The binder covers a largely helical surface of a cyanobacterial (Cyanophyceae) phosphatase, where exposed hydrophobic side chains lie among polar and charged residues and adjoining loops. It is a 66-residue minibinder that presents two helices to this surface. All structures and outcomes here are computational predictions, not experimental measurements.

Target sequence: MTQIKDFLQISDSISTAGQPTTREFLAIKDSGHQTVINLALIDSPGALTDESQIVQALGLDYVHIPVQWEAPRPQDALRFFEVMNQHQDETIFIHCAANKRVAAFVFLYRVLCLGDDRALALAALHQIWEPNPVWQRFINAMLQEFYPRKAPSF

Starting binder sequence: MKSMRQLERRARRIIRFIPFLIVQLARLRERGKAGSPEYTIALRILINSLRRLERTIREMEEVARQ

In silico complex, binder last:
Amino acid sequence: MTQIKDFLQISDSISTAGQPTTREFLAIKDSGHQTVINLALIDSPGALTDESQIVQALGLDYVHIPVQWEAPRPQDALRFFEVMNQHQDETIFIHCAANKRVAAFVFLYRVLCLGDDRALALAALHQIWEPNPVWQRFINAMLQEFYPRKAPSF
Amino acid sequence: MKSMRQLERRARRIIRFIPFLIVQLARLRERGKAGSPEYTIALRILINSLRRLERTIREMEEVARQ
């Protein structure tokens, strides 16, 4: 598992990485993962054209949420949060090409949906990368909507 | 079979997500996008989340009777 490109384990139930090889999906299954979420585009570096078939043949659920590298969208994050919540009692493996998109989306999920400490979640994101301006603006915009410290009173 | 603790954790995560969905729907409406694909997607996700919450609470009720 730790040899998978750009691997980072977030918790006992959430592992993240860059693009696995075909053989590495067997290791993902054997480690007890039940669902694979792919955020890469079909044409991302190292993408496997038959990845859905490989993963499903191993008996794993497969969810593909293609996220544009240059234009992440709030609806992509909403879909990701929905899928994470749907599978929250499972061990989940989440990947893209180099873990950068995943690290950003997992950071947002931890802060906005799980209520994890922002500094700890940010440290995990920064183990993978410091987001470029496009991704930093996206992250900041999502946090402005719903960060509990500044939530509006009703 | 899920424990009460697992069901409560599931419900809490869904409950945290719902206000975020409502805020996104309101923003899209304020921008004149209430008929847009983005609005429809967010609304579908909200409906599905509410259905999951209802099912979770019914499971909690069933566990509580045991």

Residues numbered up to 66 are the binder's, and all higher numbers are the target's. Each mutant is built on the running best, initially the starting design, and compared with it.

## Mutant 1

R9E+L21Y+A42S gives much lower predicted affinity and is discarded. In the starting design, L21 on helix 1 rests against target L78, while R9 grazes Q88 and A42 on helix 2 grazes L78. The mutant has no reliable pose. Extra bulk and polarity around L78 could be responsible, but the substitutions cannot be separated.

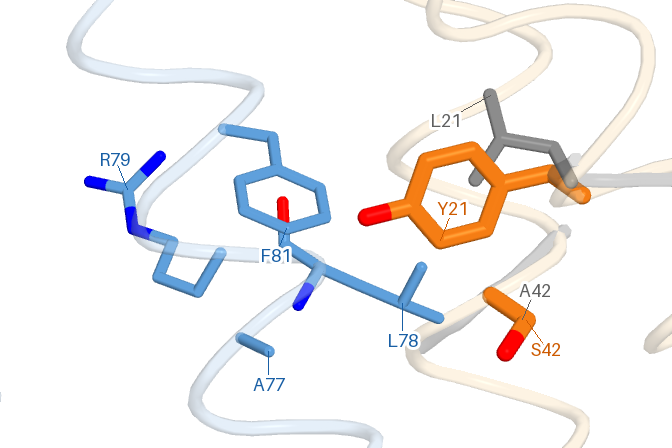
L21Y and A42S laid onto the earlier pose near target L78, R79 and F81, with old side chains gray, new ones orange and target residues blue. Only one of the repeated predictions is pictured each time, with dashes for its possible hydrogen bonds; a bond that most other predictions lack is treated as absent in the text.

## Mutant 2

With R52F, predicted affinity is much higher, and the mutant becomes the running best. On helix 2, R52 hydrogen-bonds to the target N85 backbone and lies against Q86. Phenylalanine gives up the bond but keeps the Q86 contact, and binder R13 gains a hydrogen bond to Q88. A flat ring may cover the glutamine at less cost than a flexible, charged chain.

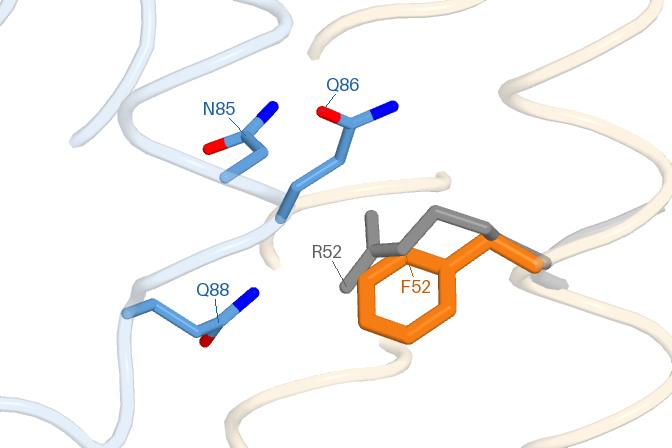
R52F beside target N85, Q86 and Q88.

## Mutant 3

Predicted affinity is much lower for F17R+Q24Y+I45Y, which is dropped. F17 on helix 1 sits against target L78, F81 and E82, whereas arginine only brushes N85 and C113. Y24 makes fuller contact than glutamine, and Y45 on helix 2 moves from L78 and R79 toward F81 and N85. The pose shifts, adding salt bridges to D89 and D116 but separating L21 from L78. Lost hydrophobic packing plausibly outweighs the new charge pairs.

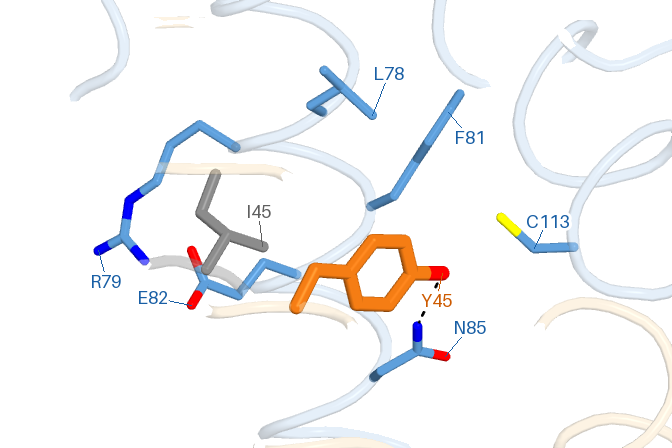
I45Y with target L78, R79, F81, E82 and N85.

## Mutant 4

I14V+R31L+E38R has lower predicted affinity and is not kept. Position 14 stays marginal to the interface. L31 forfeits the arginine's salt bridge with target E145, while R38 lies against P74 and Q75, where glutamate only skims Q75. The missing salt bridge is one possible cause.

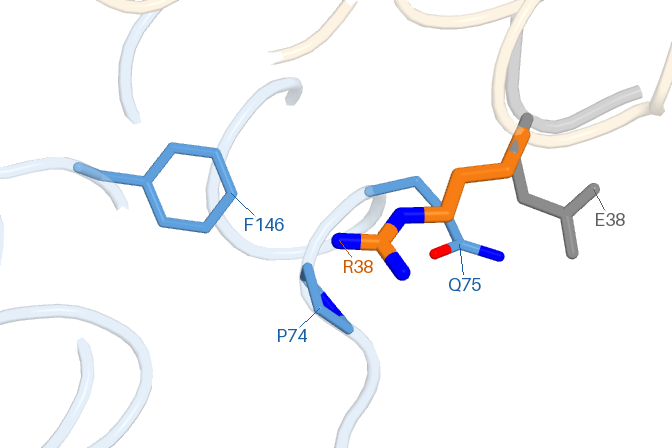
E38R near target P74 and Q75.

## Mutant 5

For R16Y+F20T+Q24S, predicted affinity is lower, so the running best stands. On helix 1, R16 hydrogen-bonds to the backbone of target L112 and C113, which tyrosine barely reaches. T20 retains the phenylalanine's contact with F146 but loses L112. S24 and V23 settle against F146, apparently without compensating, and R13 loses its bond to Q88.

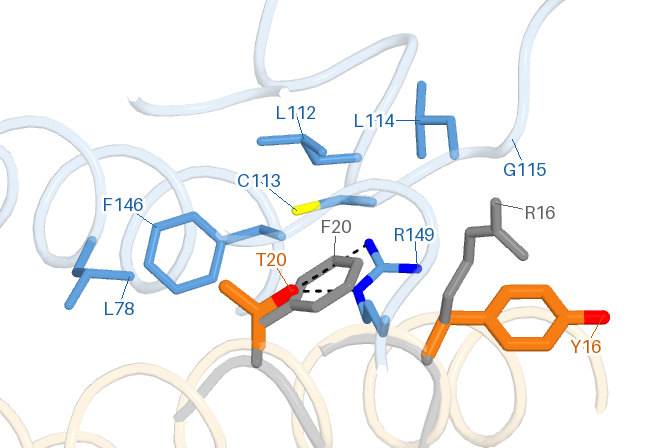
R16Y and F20T near target L112, C113, F146 and R149.

## Mutant 6

F20I makes predicted affinity much higher and is carried forward. Isoleucine touches the same target residues as phenylalanine, L112 and F146, and binder V23 now also meets F146. A compact hydrophobic side chain may let helix 1 seat more closely. The similarly branched but polar threonine of mutant 5 does not hold L112.

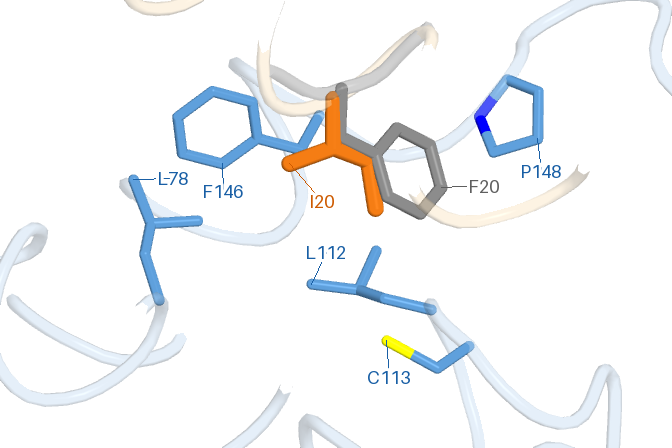
F20I with target L112 and F146.

## Mutant 7

R13Q+F17E+V23I has much lower predicted affinity and is set aside. In the running best, R13 lies against target Q88 and L114, F17 against L78, F81 and E82, and V23 against F146. No dependable pose emerges for the mutant. Glutamate at 17 is a plausible culprit, since it would bring charge to a hydrophobic patch beside the acidic E82.

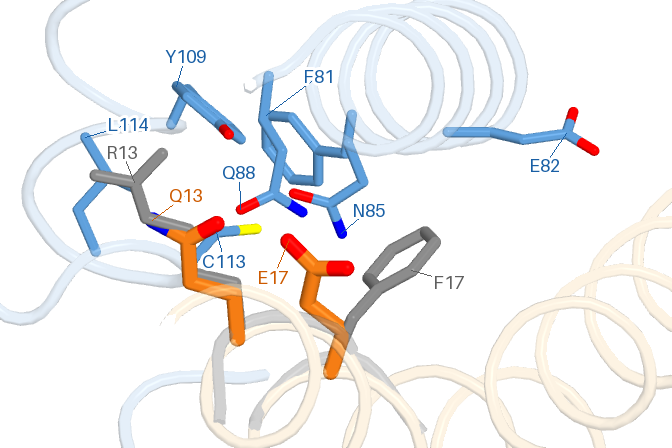
F17E and R13Q laid onto the earlier pose near target F81, E82, Q88 and L114.

## Mutant 8

Predicted affinity is lower with R27E, and arginine is retained. R27, on helix 1, forms a salt bridge with target E145, whereas glutamate scarcely touches it. The reversal probably turns attraction into repulsion.

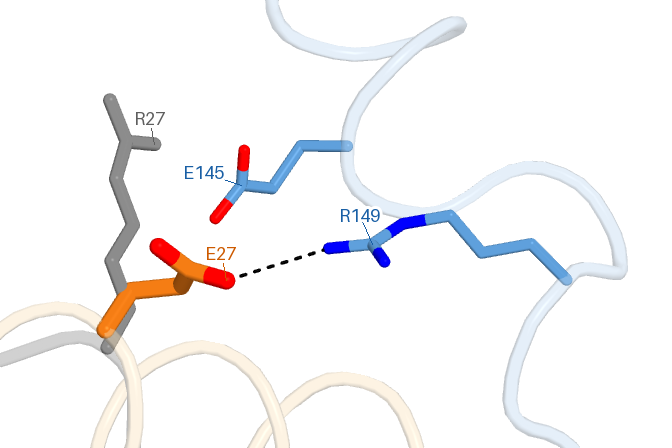
R27E near target E145 and R149.

## Mutant 9

V23D results in much lower predicted affinity and is rejected. Valine rests on target F146, and aspartate keeps only a glancing contact. A carboxylate is costly to strip of water and is likely a poor partner for this aromatic ring.

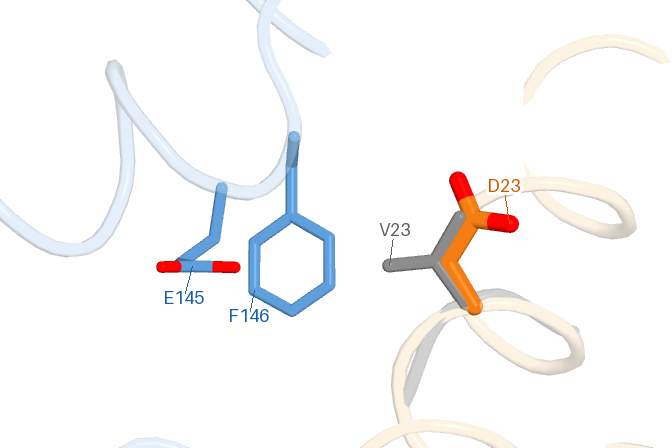
V23D beside target E145 and F146.

## Mutant 10

With R13G, predicted affinity is much lower, and the running best is unchanged. The arginine's contacts with target Q88 and L114 give way to a backbone-to-backbone hydrogen bond with C113. That seems a poor trade for a long side chain, and glycine may also destabilize helix 1.

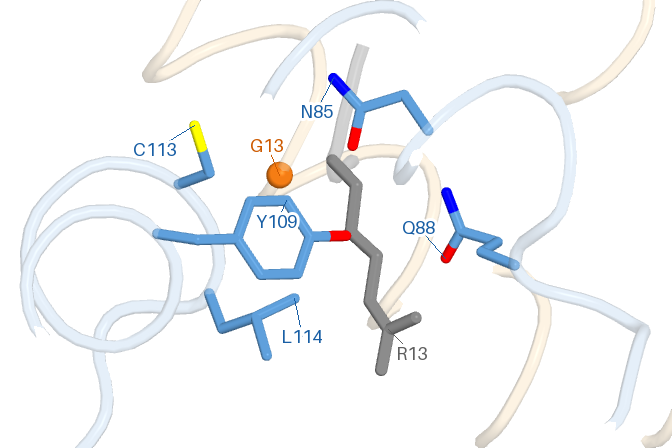
R13G near target Q88, C113 and L114.

## Mutant 11

F17W has much lower predicted affinity and is not adopted. Tryptophan keeps the contacts with target L78, F81 and E82 and adds C113, so lost contacts do not explain the result. The larger ring may fit awkwardly, and binder R44 now sits near the like-charged target R79.

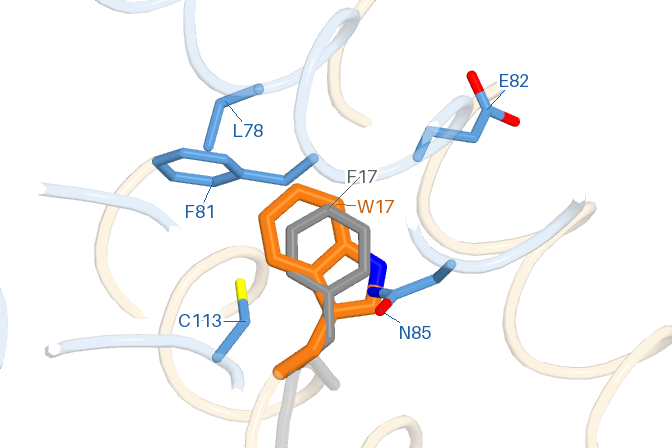
F17W among target L78, F81, E82 and C113.

## Mutant 12

Predicted affinity is much lower for R16E+E38D+I45Y, which is discarded. E16 still touches target C113 but cannot donate the arginine's hydrogen bond to the L112 backbone. D38 gains a bond to Q75, and Y45 keeps the isoleucine's partners, L78, R79 and E82. Elsewhere, L21 leaves L78 and Q24 leaves F146, suggesting that helix 1 seats less well.

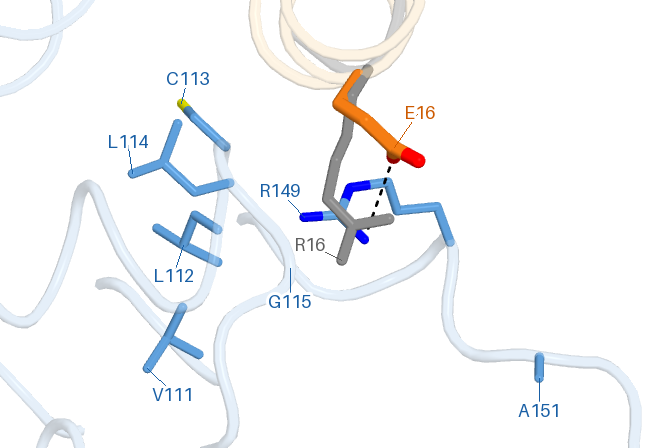
R16E near target L112, C113 and R149.

## Mutant 13

R9L+R13M+I45F gives much lower predicted affinity and is dropped. It removes the R9 salt bridge with target D89, replaces the arginine lying on Q88 and L114, and enlarges the side chain facing L78, R79 and E82. The mutant cannot be placed with confidence, so its contacts offer no explanation.

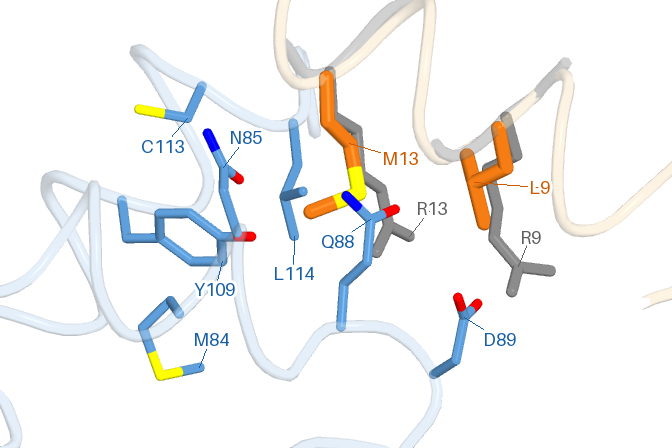
R13M and R9L laid onto the earlier pose near target Q88, D89 and L114.

## Mutant 14

For Q24R+A26E+N48R, predicted affinity is higher, making this the running best. R24 keeps the glutamine's contacts with target L78 and F146, reaches P74 and hydrogen-bonds to Q75. On helix 2, R48 turns a hydrogen bond with E82 into a salt bridge, though it approaches the positive R79. Position 26 has no stable contact before or after, and R27 loses its salt bridge with E145. Either new arginine could account for the gain.

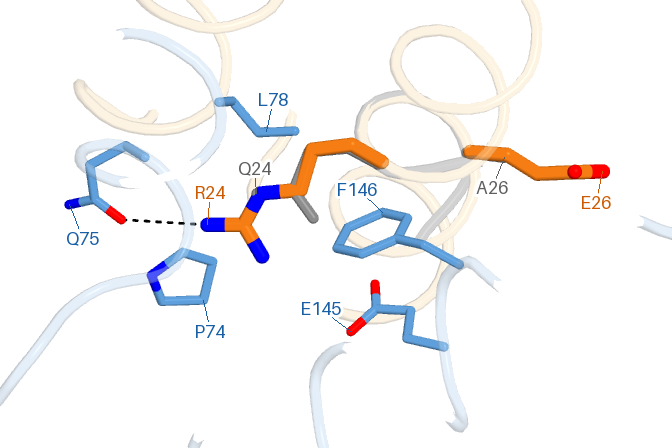
Q24R and A26E with target P74, Q75, L78, E145 and F146.

## Mutant 15

V23D, now in the new background, has lower predicted affinity and is not kept. Aspartate trades the valine's packing on target F146 for a salt bridge with R149. R27 regains its bridge with E145, while R24 loses its bond to Q75. The charge pairs may explain the milder penalty than in mutant 9, but apparently cannot make up for the losses.

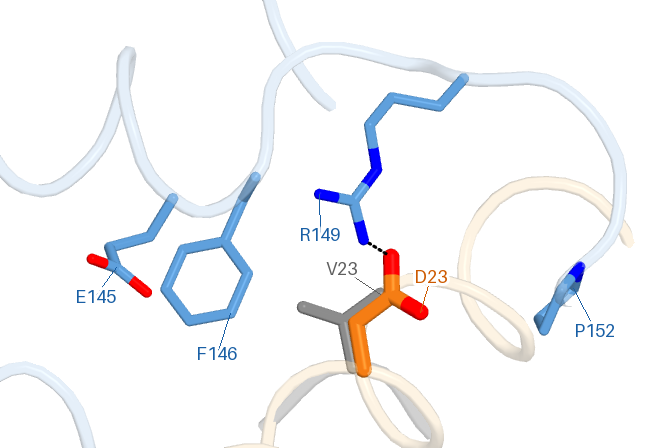
V23D near target E145, F146 and R149.

## Mutant 16

I41T leaves predicted affinity about the same, and isoleucine stays. On helix 2, I41 rests against target Q75, which threonine only brushes. This contact seems to contribute little.

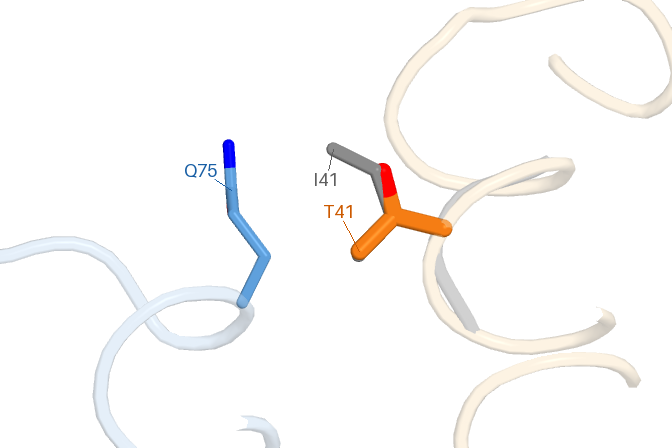
I41T beside target Q75.

## Mutant 17

Predicted affinity is much lower with E38L, which is rejected. Glutamate skims target Q75, whereas leucine lies against both P74 and Q75. Binder R24 meanwhile loses its bond to Q75 and its contact with L78. Leucine may crowd R24 out, or glutamate may help hold it in place.

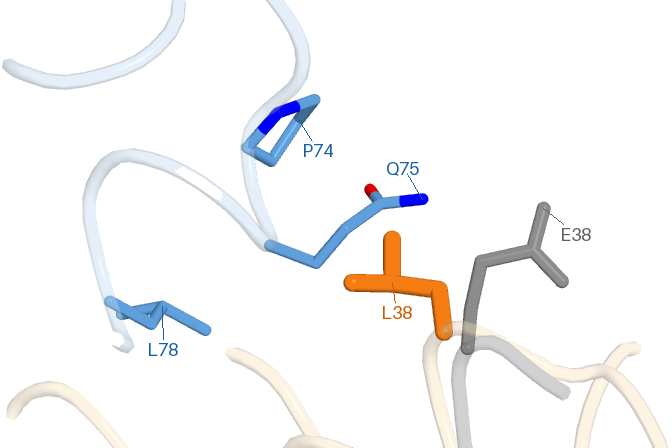
E38L near target P74, Q75 and L78.

## Final design and target preferences

The best design overall is mutant 14, which carries F20I+Q24R+A26E+N48R+R52F. Its predicted affinity is much higher than that of the start, and its interface is modelled with confidence.

Final binder sequence: MKSMRQLERRARRIIRFIPILIVRLERLRERGKAGSPEYTIALRILIRSLRFLERTIREMEEVARQ

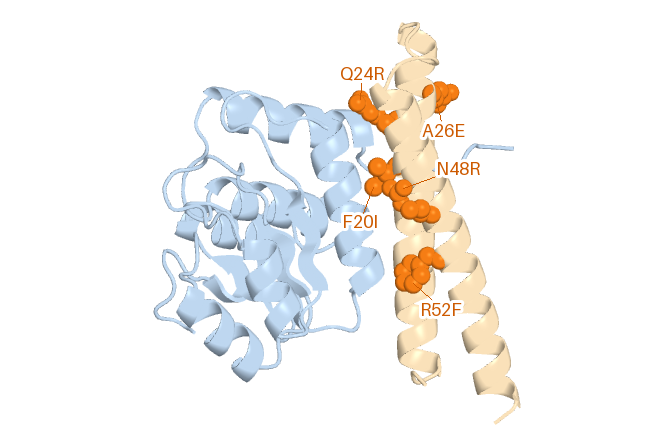
The final complex, with the target pale blue, the binder pale orange and side chains that differ from the start as orange spheres.

The predictions favor a hydrophobic center of well-matched size. Binder F17, L21 and I45 cover target L78 and its neighbors, while I20 and V23 cover the L112 and F146 patch. Isoleucine is preferred to phenylalanine at 20, and phenylalanine to tryptophan at 17. At the edge, phenylalanine at 52 suits Q86.

Around this center, the predictions favor arginines: R13 against target Q88 and L114, R16 at the L112 and C113 backbone, and R27 near E145. R9 and R10 pair with D89. R24 at Q75 and R48 at E82 are supported only jointly, alongside A26E. Position 41 tolerates threonine.

The predictions disfavor aspartate at 23, glutamate at 27, glycine at 13 and leucine at 38. Charge at 17 and aromatic residues at 45 also fare poorly, although they appear only in combinations. Added contacts or salt bridges tend not to raise predicted affinity when they come at the expense of the central packing.